Designing a minibinder against a DUF4865 domain-containing protein

The target is a DUF4865 domain-containing protein from Erwiniaceae, possibly one domain of the full protein.

Target sequence: MIAMQYRFRLPVDYDMSIITTRILENGHQFDNVPGLLLKVWCYSESNDPFCTDEPLYAPFYLWQDCSSMASFLTGGGFRRLMQDFGRPAIDSWLVQDFQPAAELVQSVFARRIITPVLPKADLAQCRHASETVAESTTQIVAWDVQRWRQLNFQLSPQPFTDDDSAERYRVGHLSISHHMTP

Its site spans a helical stretch from Ser17 to Glu25, strand residues including Tyr43, Val108 and Arg170 to Gly172, and loops around Phe50 and Pro157. The binder is a 73-residue miniprotein that faces it with helices 2 and 3.

Starting binder: MRFFDDDDDDDDEIAESLIKLMAGLIENQSPDDAARIEFEYLIKKLKQAKSKAALKFLIDQASKAIRRYLRNQ

Structure prediction before any mutation:
Amino acid sequence: MIAMQYRFRLPVDYDMSIITTRILENGHQFDNVPGLLLKVWCYSESNDPFCTDEPLYAPFYLWQDCSSMASFLTGGGFRRLMQDFGRPAIDSWLVQDFQPAAELVQSVFARRIITPVLPKADLAQCRHASETVAESTTQIVAWDVQRWRQLNFQLSPQPFTDDDSAERYRVGHLSISHHMTP
Amino acid sequence: MRFFDDDDDDDDEIAESLIKLMAGLIENQSPDDAARIEFEYLIKKLKQAKSKAALKFLIDQASKAIRRYLRNQ
Repeated sequence: MIAMQYRFRLPVDYDMSIITTRILENGHQFDNVPGLLLKVWCYSESNDPFCTDEPLYAPFYLWQDCSSMASFLTGGGFRRLMQDFGRPAIDSWLVQDFQPAAELVQSVFARRIITPVLPKADLAQCRHASETVAESTTQIVAWDVQRWRQLNFQLSPQPFTDDDSAERYRVGHLSISHHMTP
Repeated sequence: MRFFDDDDDDDDEIAESLIKLMAGLIENQSPDDAARIEFEYLIKKLKQAKSKAALKFLIDQASKAIRRYLRNQ
């Protein structure tokens, strides 16, 4: 599995209804994309008490394999994205653990926790989320071995209220593959 | 079959009803801090919505927040 995210930092005065309308009109088109396990339509706005205090559009994808990701990147949907927002840098992550909660489909908040993998760290010890999270929280643990970073990407029906430096989002829509149940 | 009226006034009435419902939940059920803050935020966003598209998205967002709150009682 490969996680993918691109992030658009939008101007401080950007009309975020452009983003929320895009999510509302296009979200359902991704319900049956081949090899797409999960798409999290992440955004944030200024003055949102539970999210990063800036306009962001930052969709997060979980792909079954590289071929499925490449097919999307070469397709019309991503081409339209680039026409609208320009070509983003794309983060790619080697997924090590995916712990879907029973409440995954009710998730309306997300956060992105990134920690360094230090030079002497045992990488095998970086495969799992540690854990004290609420039962309703879904976790995706992945690696960026180009920059030696661990990702813990989390989804919840409840806001994240911990005092941390994570990037935090609203989930405008959640696209889930029918094959996500074990 | 009944046709829905697509007039912005219908969405304005729905938004007003959601605002009253969330305000009533704050006042009458003493929700925890996170739920209260979420309802206060959504009330503010619904009152400030300047376009039909923004209002439609916020109506859906507020409806989901209310259903989630009531499910967890």

Nothing here is measured experimentally; all structures and binding effects are computational predictions. Each variant is compared with the parent sequence, the best design up to that point.

1. Problem: What does Gln61→Glu do in the binder's helix 3? Solution: Predicted binding is reduced. Gln61 only grazes the target's Tyr43 and Arg170, and glutamate keeps no steady contact. Its negative charge may be poorly accommodated, despite the nearby arginine.

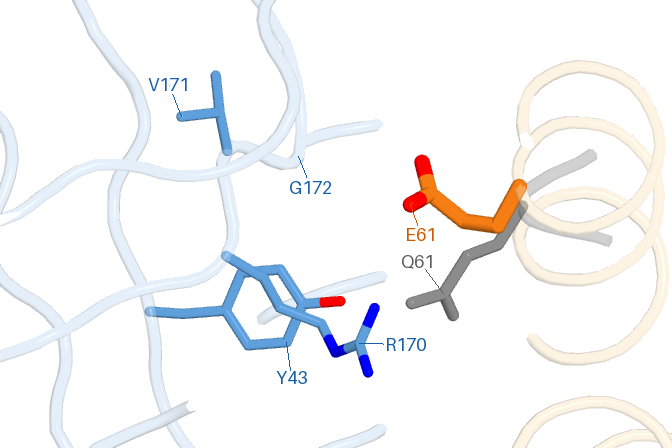
Gln61→Glu near target Tyr43 and Arg170 to Gly172, with the old side chain gray, the new one orange and target residues blue. These views use one predicted model apiece and draw its polar contacts as dashes; the discussion ignores those that don't recur across predictions.

2. Problem: How does Ile37→Phe, in helix 2, compare? Solution: It is far inferior by the score. Ile37 rests against the target's Pro49 and Phe50, whereas the variant cannot be placed reliably. Both side chains are hydrophobic, so the ring's size or shape is the likely difficulty.

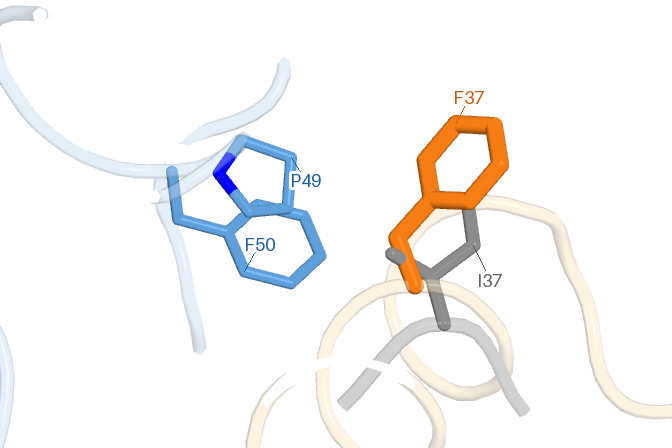
Ile37→Phe beside target Pro49 and Phe50.

3. Problem: What follows from Phe57→Gln in helix 3? Solution: Computed binding goes down sharply. Phe57 lies against the target's Thr20, Tyr43 and Gly172. Glutamine makes no lasting contact and the binder sits differently, suggesting that the nonpolar ring anchors this helix.

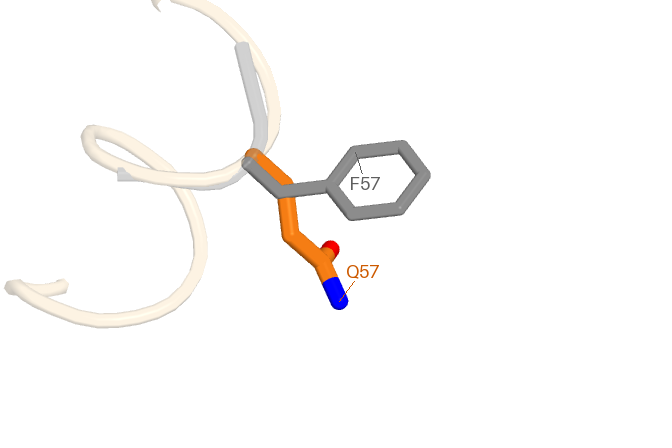
Phe57→Gln, with the old binder laid onto the new pose and no target residue close enough to draw.

4. Problem: What happens with Glu38→Asn in helix 2 and Ala53→Lys in helix 3? Solution: Predicted binding is improved, and this becomes the parent sequence. Position 38 stays against the target's Phe50 and trades its salt bridge with Arg170 for a hydrogen bond. Lys53 keeps alanine's contact with target Thr21 and reaches the oppositely charged Glu25 to form a salt bridge. The binder's Gln61 also gains a hydrogen bond to the backbone of target Gly172. Credit cannot be divided between the substitutions.

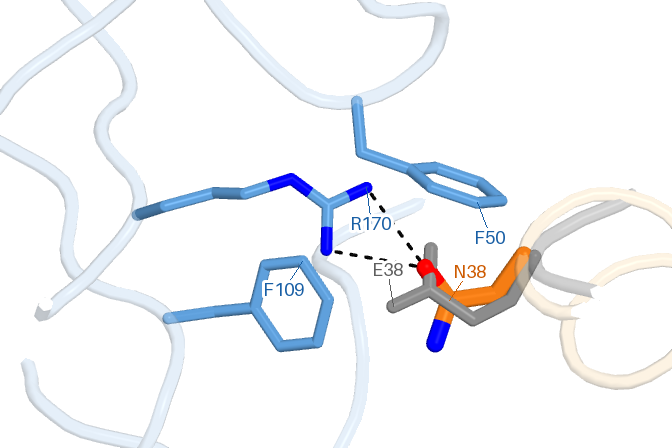
Glu38→Asn with target Phe50, Phe109 and Arg170.

5. Problem: What is the effect of Ser30→Pro in a binder loop? Solution: Predicted binding is essentially unchanged, and the parent sequence stays. Neither residue steadily touches the target, and the loop seems to tolerate proline's rigidity.

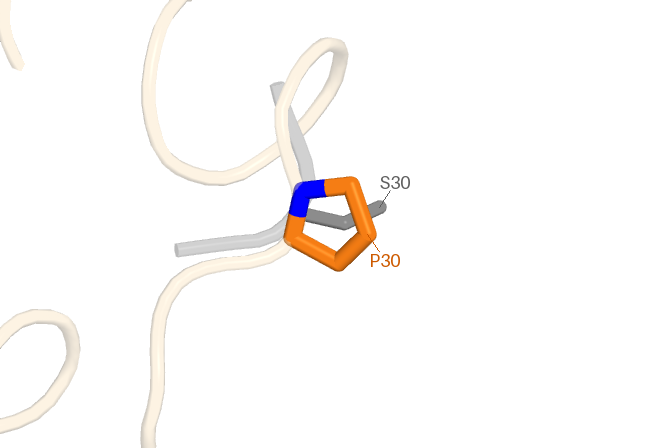
Ser30→Pro, with no target residue close enough to draw.

6. Problem: How does Lys53→Tyr fare in helix 3? Solution: The variant is expected to be a weaker binder. Tyrosine still meets the target's Thr21, but the packing and salt bridge with Glu25 disappear. A long, positively charged side chain appears to suit this acidic neighbor better.

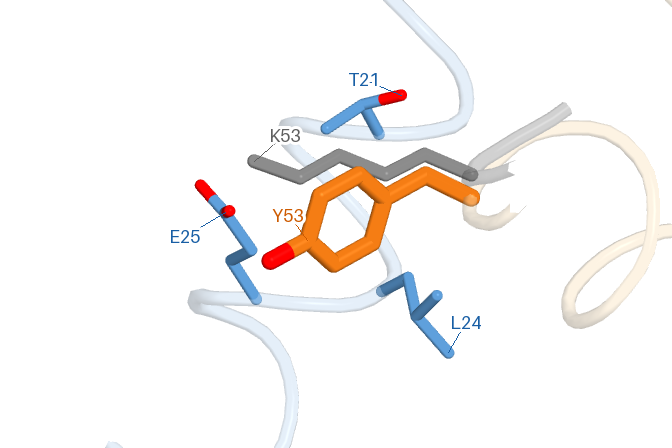
Lys53→Tyr with target Thr21, Leu24 and Glu25.

7. Problem: What does Asn72→Ala do at the end of helix 3? Solution: It is superior by the score and is carried forward. Both residues merely brush the target's Gln158, so their contacts do not explain the gain. The binder's Arg68 now leans on target Gln106, and alanine's preference for helices may help.

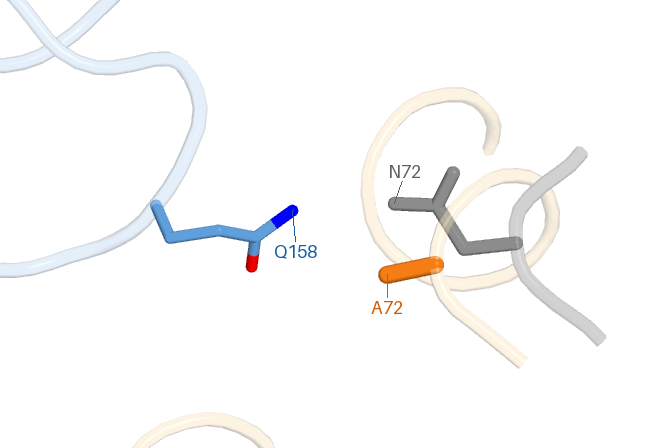
Asn72→Ala near target Gln158.

8. Problem: What comes of Ile37→Tyr in helix 2 with Lys53→Ser in helix 3? Solution: Computed binding goes down steeply. No dependable binding position emerges. Serine lacks the reach and charge to pair with the target's Glu25, while tyrosine puts a ring where isoleucine fits against Pro49 and Phe50, as phenylalanine did in variant 2. Either or both could be responsible.

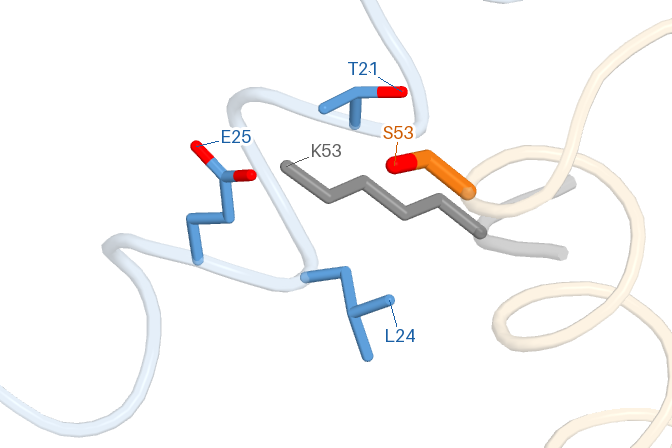
Lys53→Ser with target Thr21, Leu24 and Glu25.

9. Problem: How do Ala34→Ser in helix 2 and Ala54→Glu in helix 3 perform together? Solution: A much weaker binder is expected. In the parent sequence, Ala34 touches the target's Phe50 and Ala54 has no steady partner; the variant's placement is uncertain. Added polarity could disturb the interface or the binder's own fold, but the contacts do not settle the cause.

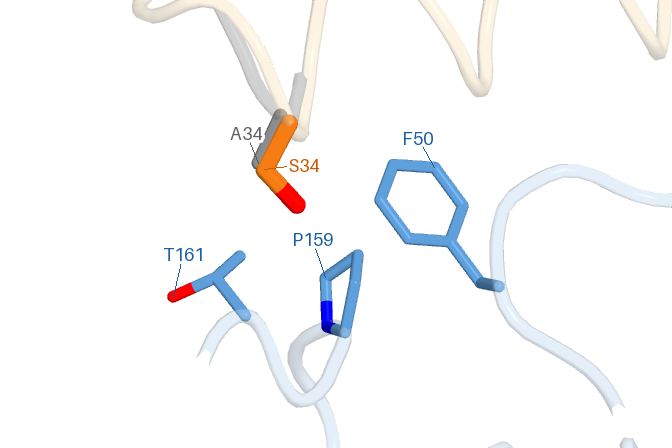
Ala34→Ser near target Phe50, Pro159 and Thr161, with the variant laid onto the earlier design's pose.

10. Problem: What does Gln61→Glu do in helix 3 of the current parent sequence? Solution: Predicted binding is again reduced. The hydrogen bond to the backbone of target Gly172 gives way to glancing contacts, and the binder's Lys64 leaves target Val108. Glutamate cannot donate a hydrogen bond as glutamine can, though variant 1 suggests it is unfavorable even without that bond to lose.

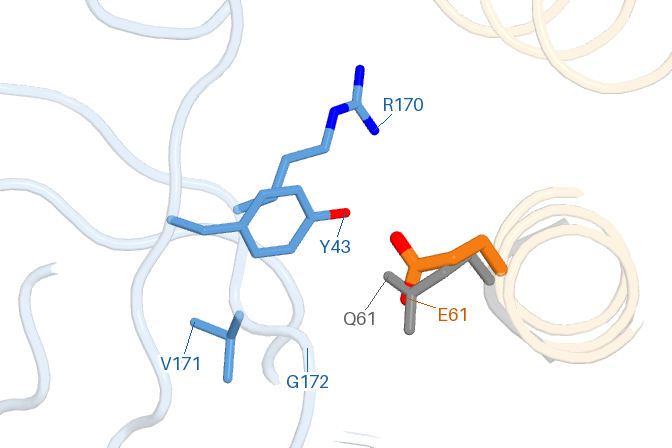
Gln61→Glu with target Tyr43, Arg170, Val171 and Gly172.

11. Problem: What results from Phe57→Ala in helix 3? Solution: By the score, it is greatly inferior. The ring now covers the target's Ile23 as well as Thr20, Tyr43 and Gly172, and without it the model finds no convincing complex. A methyl group is probably too small to fill this largely nonpolar patch.

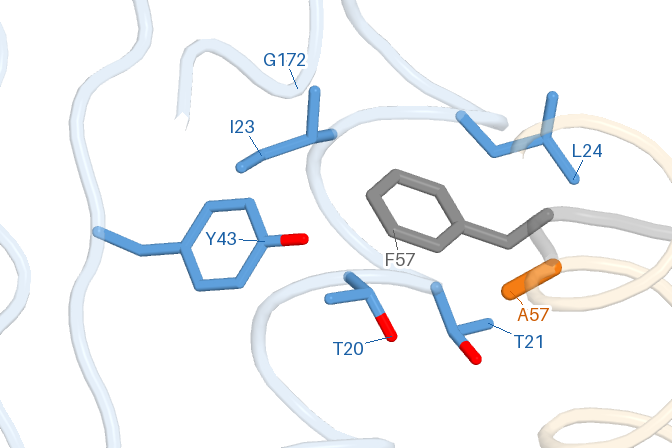
Phe57→Ala amid target Thr20, Ile23, Tyr43 and Gly172.

12. Problem: What about Ala34→Lys in helix 2 plus Lys64→Leu in helix 3? Solution: Computed binding goes far down. Position 34 leaves the target's Phe50 for Pro159 and Thr161, hydrogen bonding to the Pro159 backbone. Leu64 meets target Val108 just as lysine does. New contacts thus need not mean a better design, though neither substitution can be blamed alone.

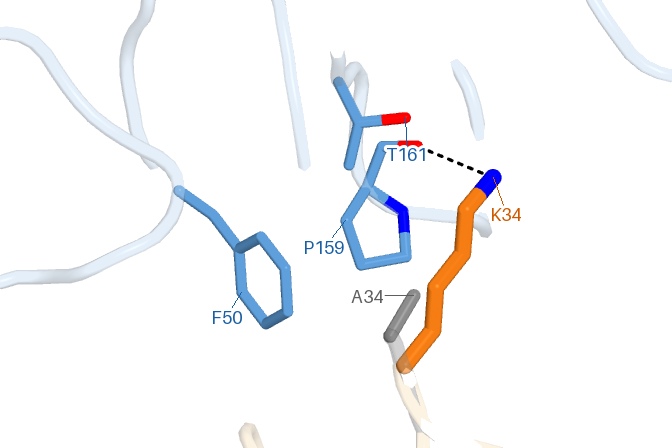
Ala34→Lys with target Phe50, Pro159 and Thr161.

13. Problem: How do Asn38→Leu and Tyr41→Trp act together in helix 2? Solution: Predicted binding is greatly reduced. The variant has no trustworthy placement. Leucine cannot make asparagine's hydrogen bond to the target's Arg170, and tryptophan may crowd the space tyrosine occupies against Asp48, Pro49 and Arg170. Their separate effects are unknown.

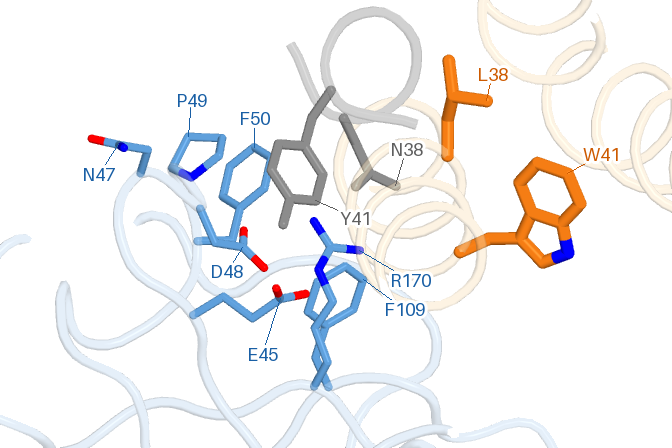
Asn38→Leu and Tyr41→Trp near target Asp48, Pro49, Phe50 and Arg170, with the variant laid onto the earlier design's pose.

14. Problem: What is the result of Ala34→Asp in helix 2 with Gln61→Met in helix 3? Solution: The pair is inferior by the score. Aspartate keeps the contact with the target's Phe50, but sets a charge against a nonpolar ring. Methionine loses the hydrogen bond to target Gly172 and only skims Tyr43 and Arg170. The binder's Lys64 and Arg68 also let go of target Val108 and Gln106, respectively.

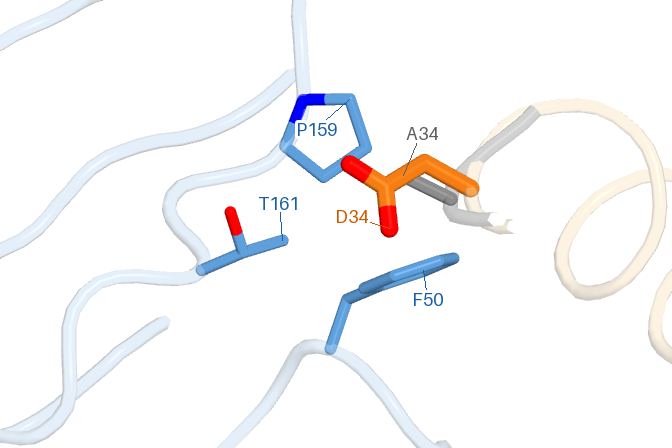
Ala34→Asp with target Phe50, Pro159 and Thr161.

15. Problem: How do Tyr41→His in helix 2 and Phe57→Tyr in helix 3 compare? Solution: The variant is expected to bind much more weakly. Both positions stay aromatic, yet no reliable complex is modelled. The smaller histidine may cover the target's Asp48, Pro49 and Arg170 poorly, or tyrosine's hydroxyl may fit badly near target Ile23 and Tyr43.

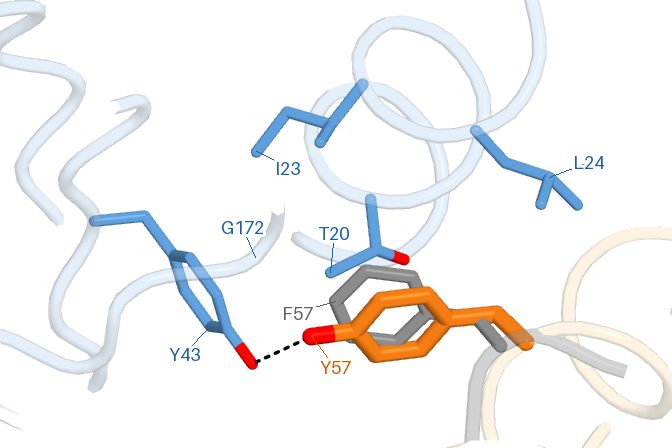
Phe57→Tyr amid target Thr20, Ile23, Tyr43 and Gly172.

16. Problem: What do Gln61→Met and Tyr69→Phe do in helix 3? Solution: Computed binding stays about level, and the parent sequence is kept. The contacts with target Gly172, Val108 and Gln106 lapse as in variant 14, but the binder's Arg68 gains a salt bridge with target Glu103, perhaps compensating. Position 69 has no steady target contact either way. Methionine at 61 can evidently be tolerated, which casts suspicion on Asp34 in variant 14 without isolating it.

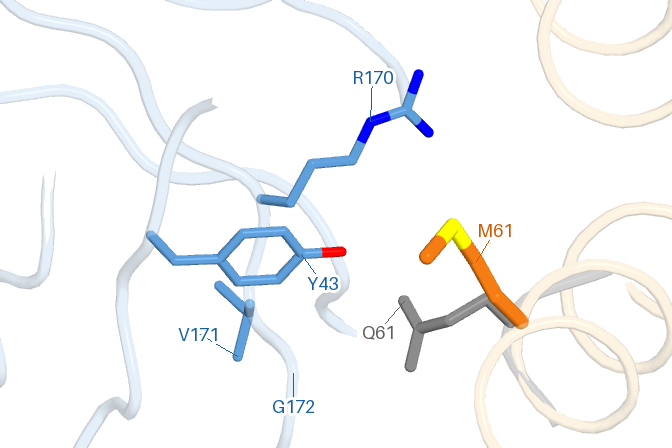
Gln61→Met with target Tyr43, Arg170, Val171 and Gly172.

17. Problem: What does Arg68→Asn do in helix 3? Solution: A stronger binder is expected, and the substitution is kept. Asparagine gives up packing against the target's Gln106 but retains the hydrogen bond to its backbone and the contact with Pro157. It adds a hydrogen bond to the Pro157 backbone, while its own backbone bonds to target Gln158. The short amide seems well matched to these exposed backbone groups. The binder's Lys56 also settles against target Leu24.

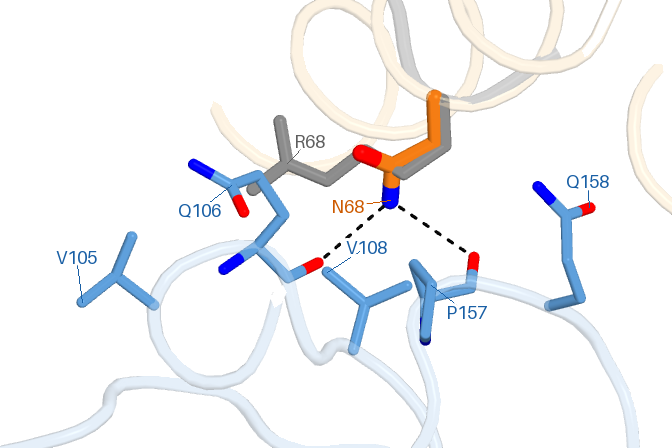
Arg68→Asn with target Gln106, Val108, Pro157 and Gln158.

Variant 17 is the best overall, carrying Glu38→Asn, Ala53→Lys, Arg68→Asn and Asn72→Ala. It is far superior to the start by the score, and its interface is predicted with confidence.

Final binder: MRFFDDDDDDDDEIAESLIKLMAGLIENQSPDDAARINFEYLIKKLKQAKSKKALKFLIDQASKAIRNYLRAQ

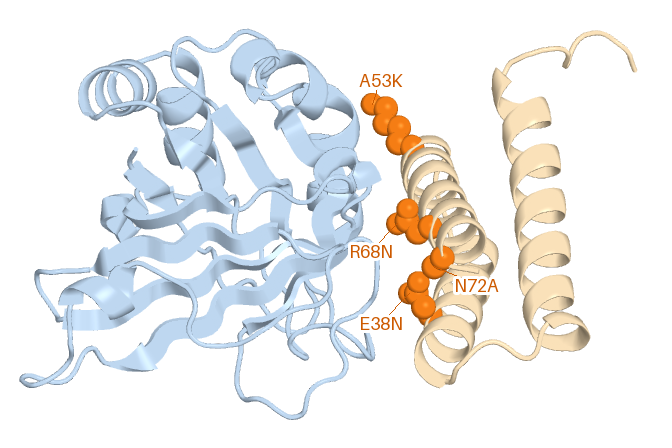
The whole final complex, with the target pale blue, the binder pale orange and side chains that differ from the start as orange spheres.

The predictions favor two hydrophobic anchors on the binder: phenylalanine at 57 against the target's Thr20, Ile23, Tyr43 and Gly172, and a branched aliphatic residue, isoleucine, at 37 against Pro49 and Phe50. A small Ala34 by target Phe50 and an aromatic Tyr41 by Pro49 and Arg170 also look worth keeping, although both were changed only in pairs.

Around these, the predictions favor well-matched polar groups: Lys53 opposite the target's Glu25, Asn68 against the backbone of Gln106 and Pro157, and, less certainly, Asn38 beside Arg170. Alanine is preferred to asparagine at binder position 72. The binder's Lys45, Lys56, Lys64 and Arg71 complete the modelled interface at target Glu45, Leu24, Val108 and Gln106, respectively, but none was tested alone. The predictions argue against aromatic rings at binder position 37, small or polar residues at 57, tyrosine in place of Lys53, and a negative charge at 61.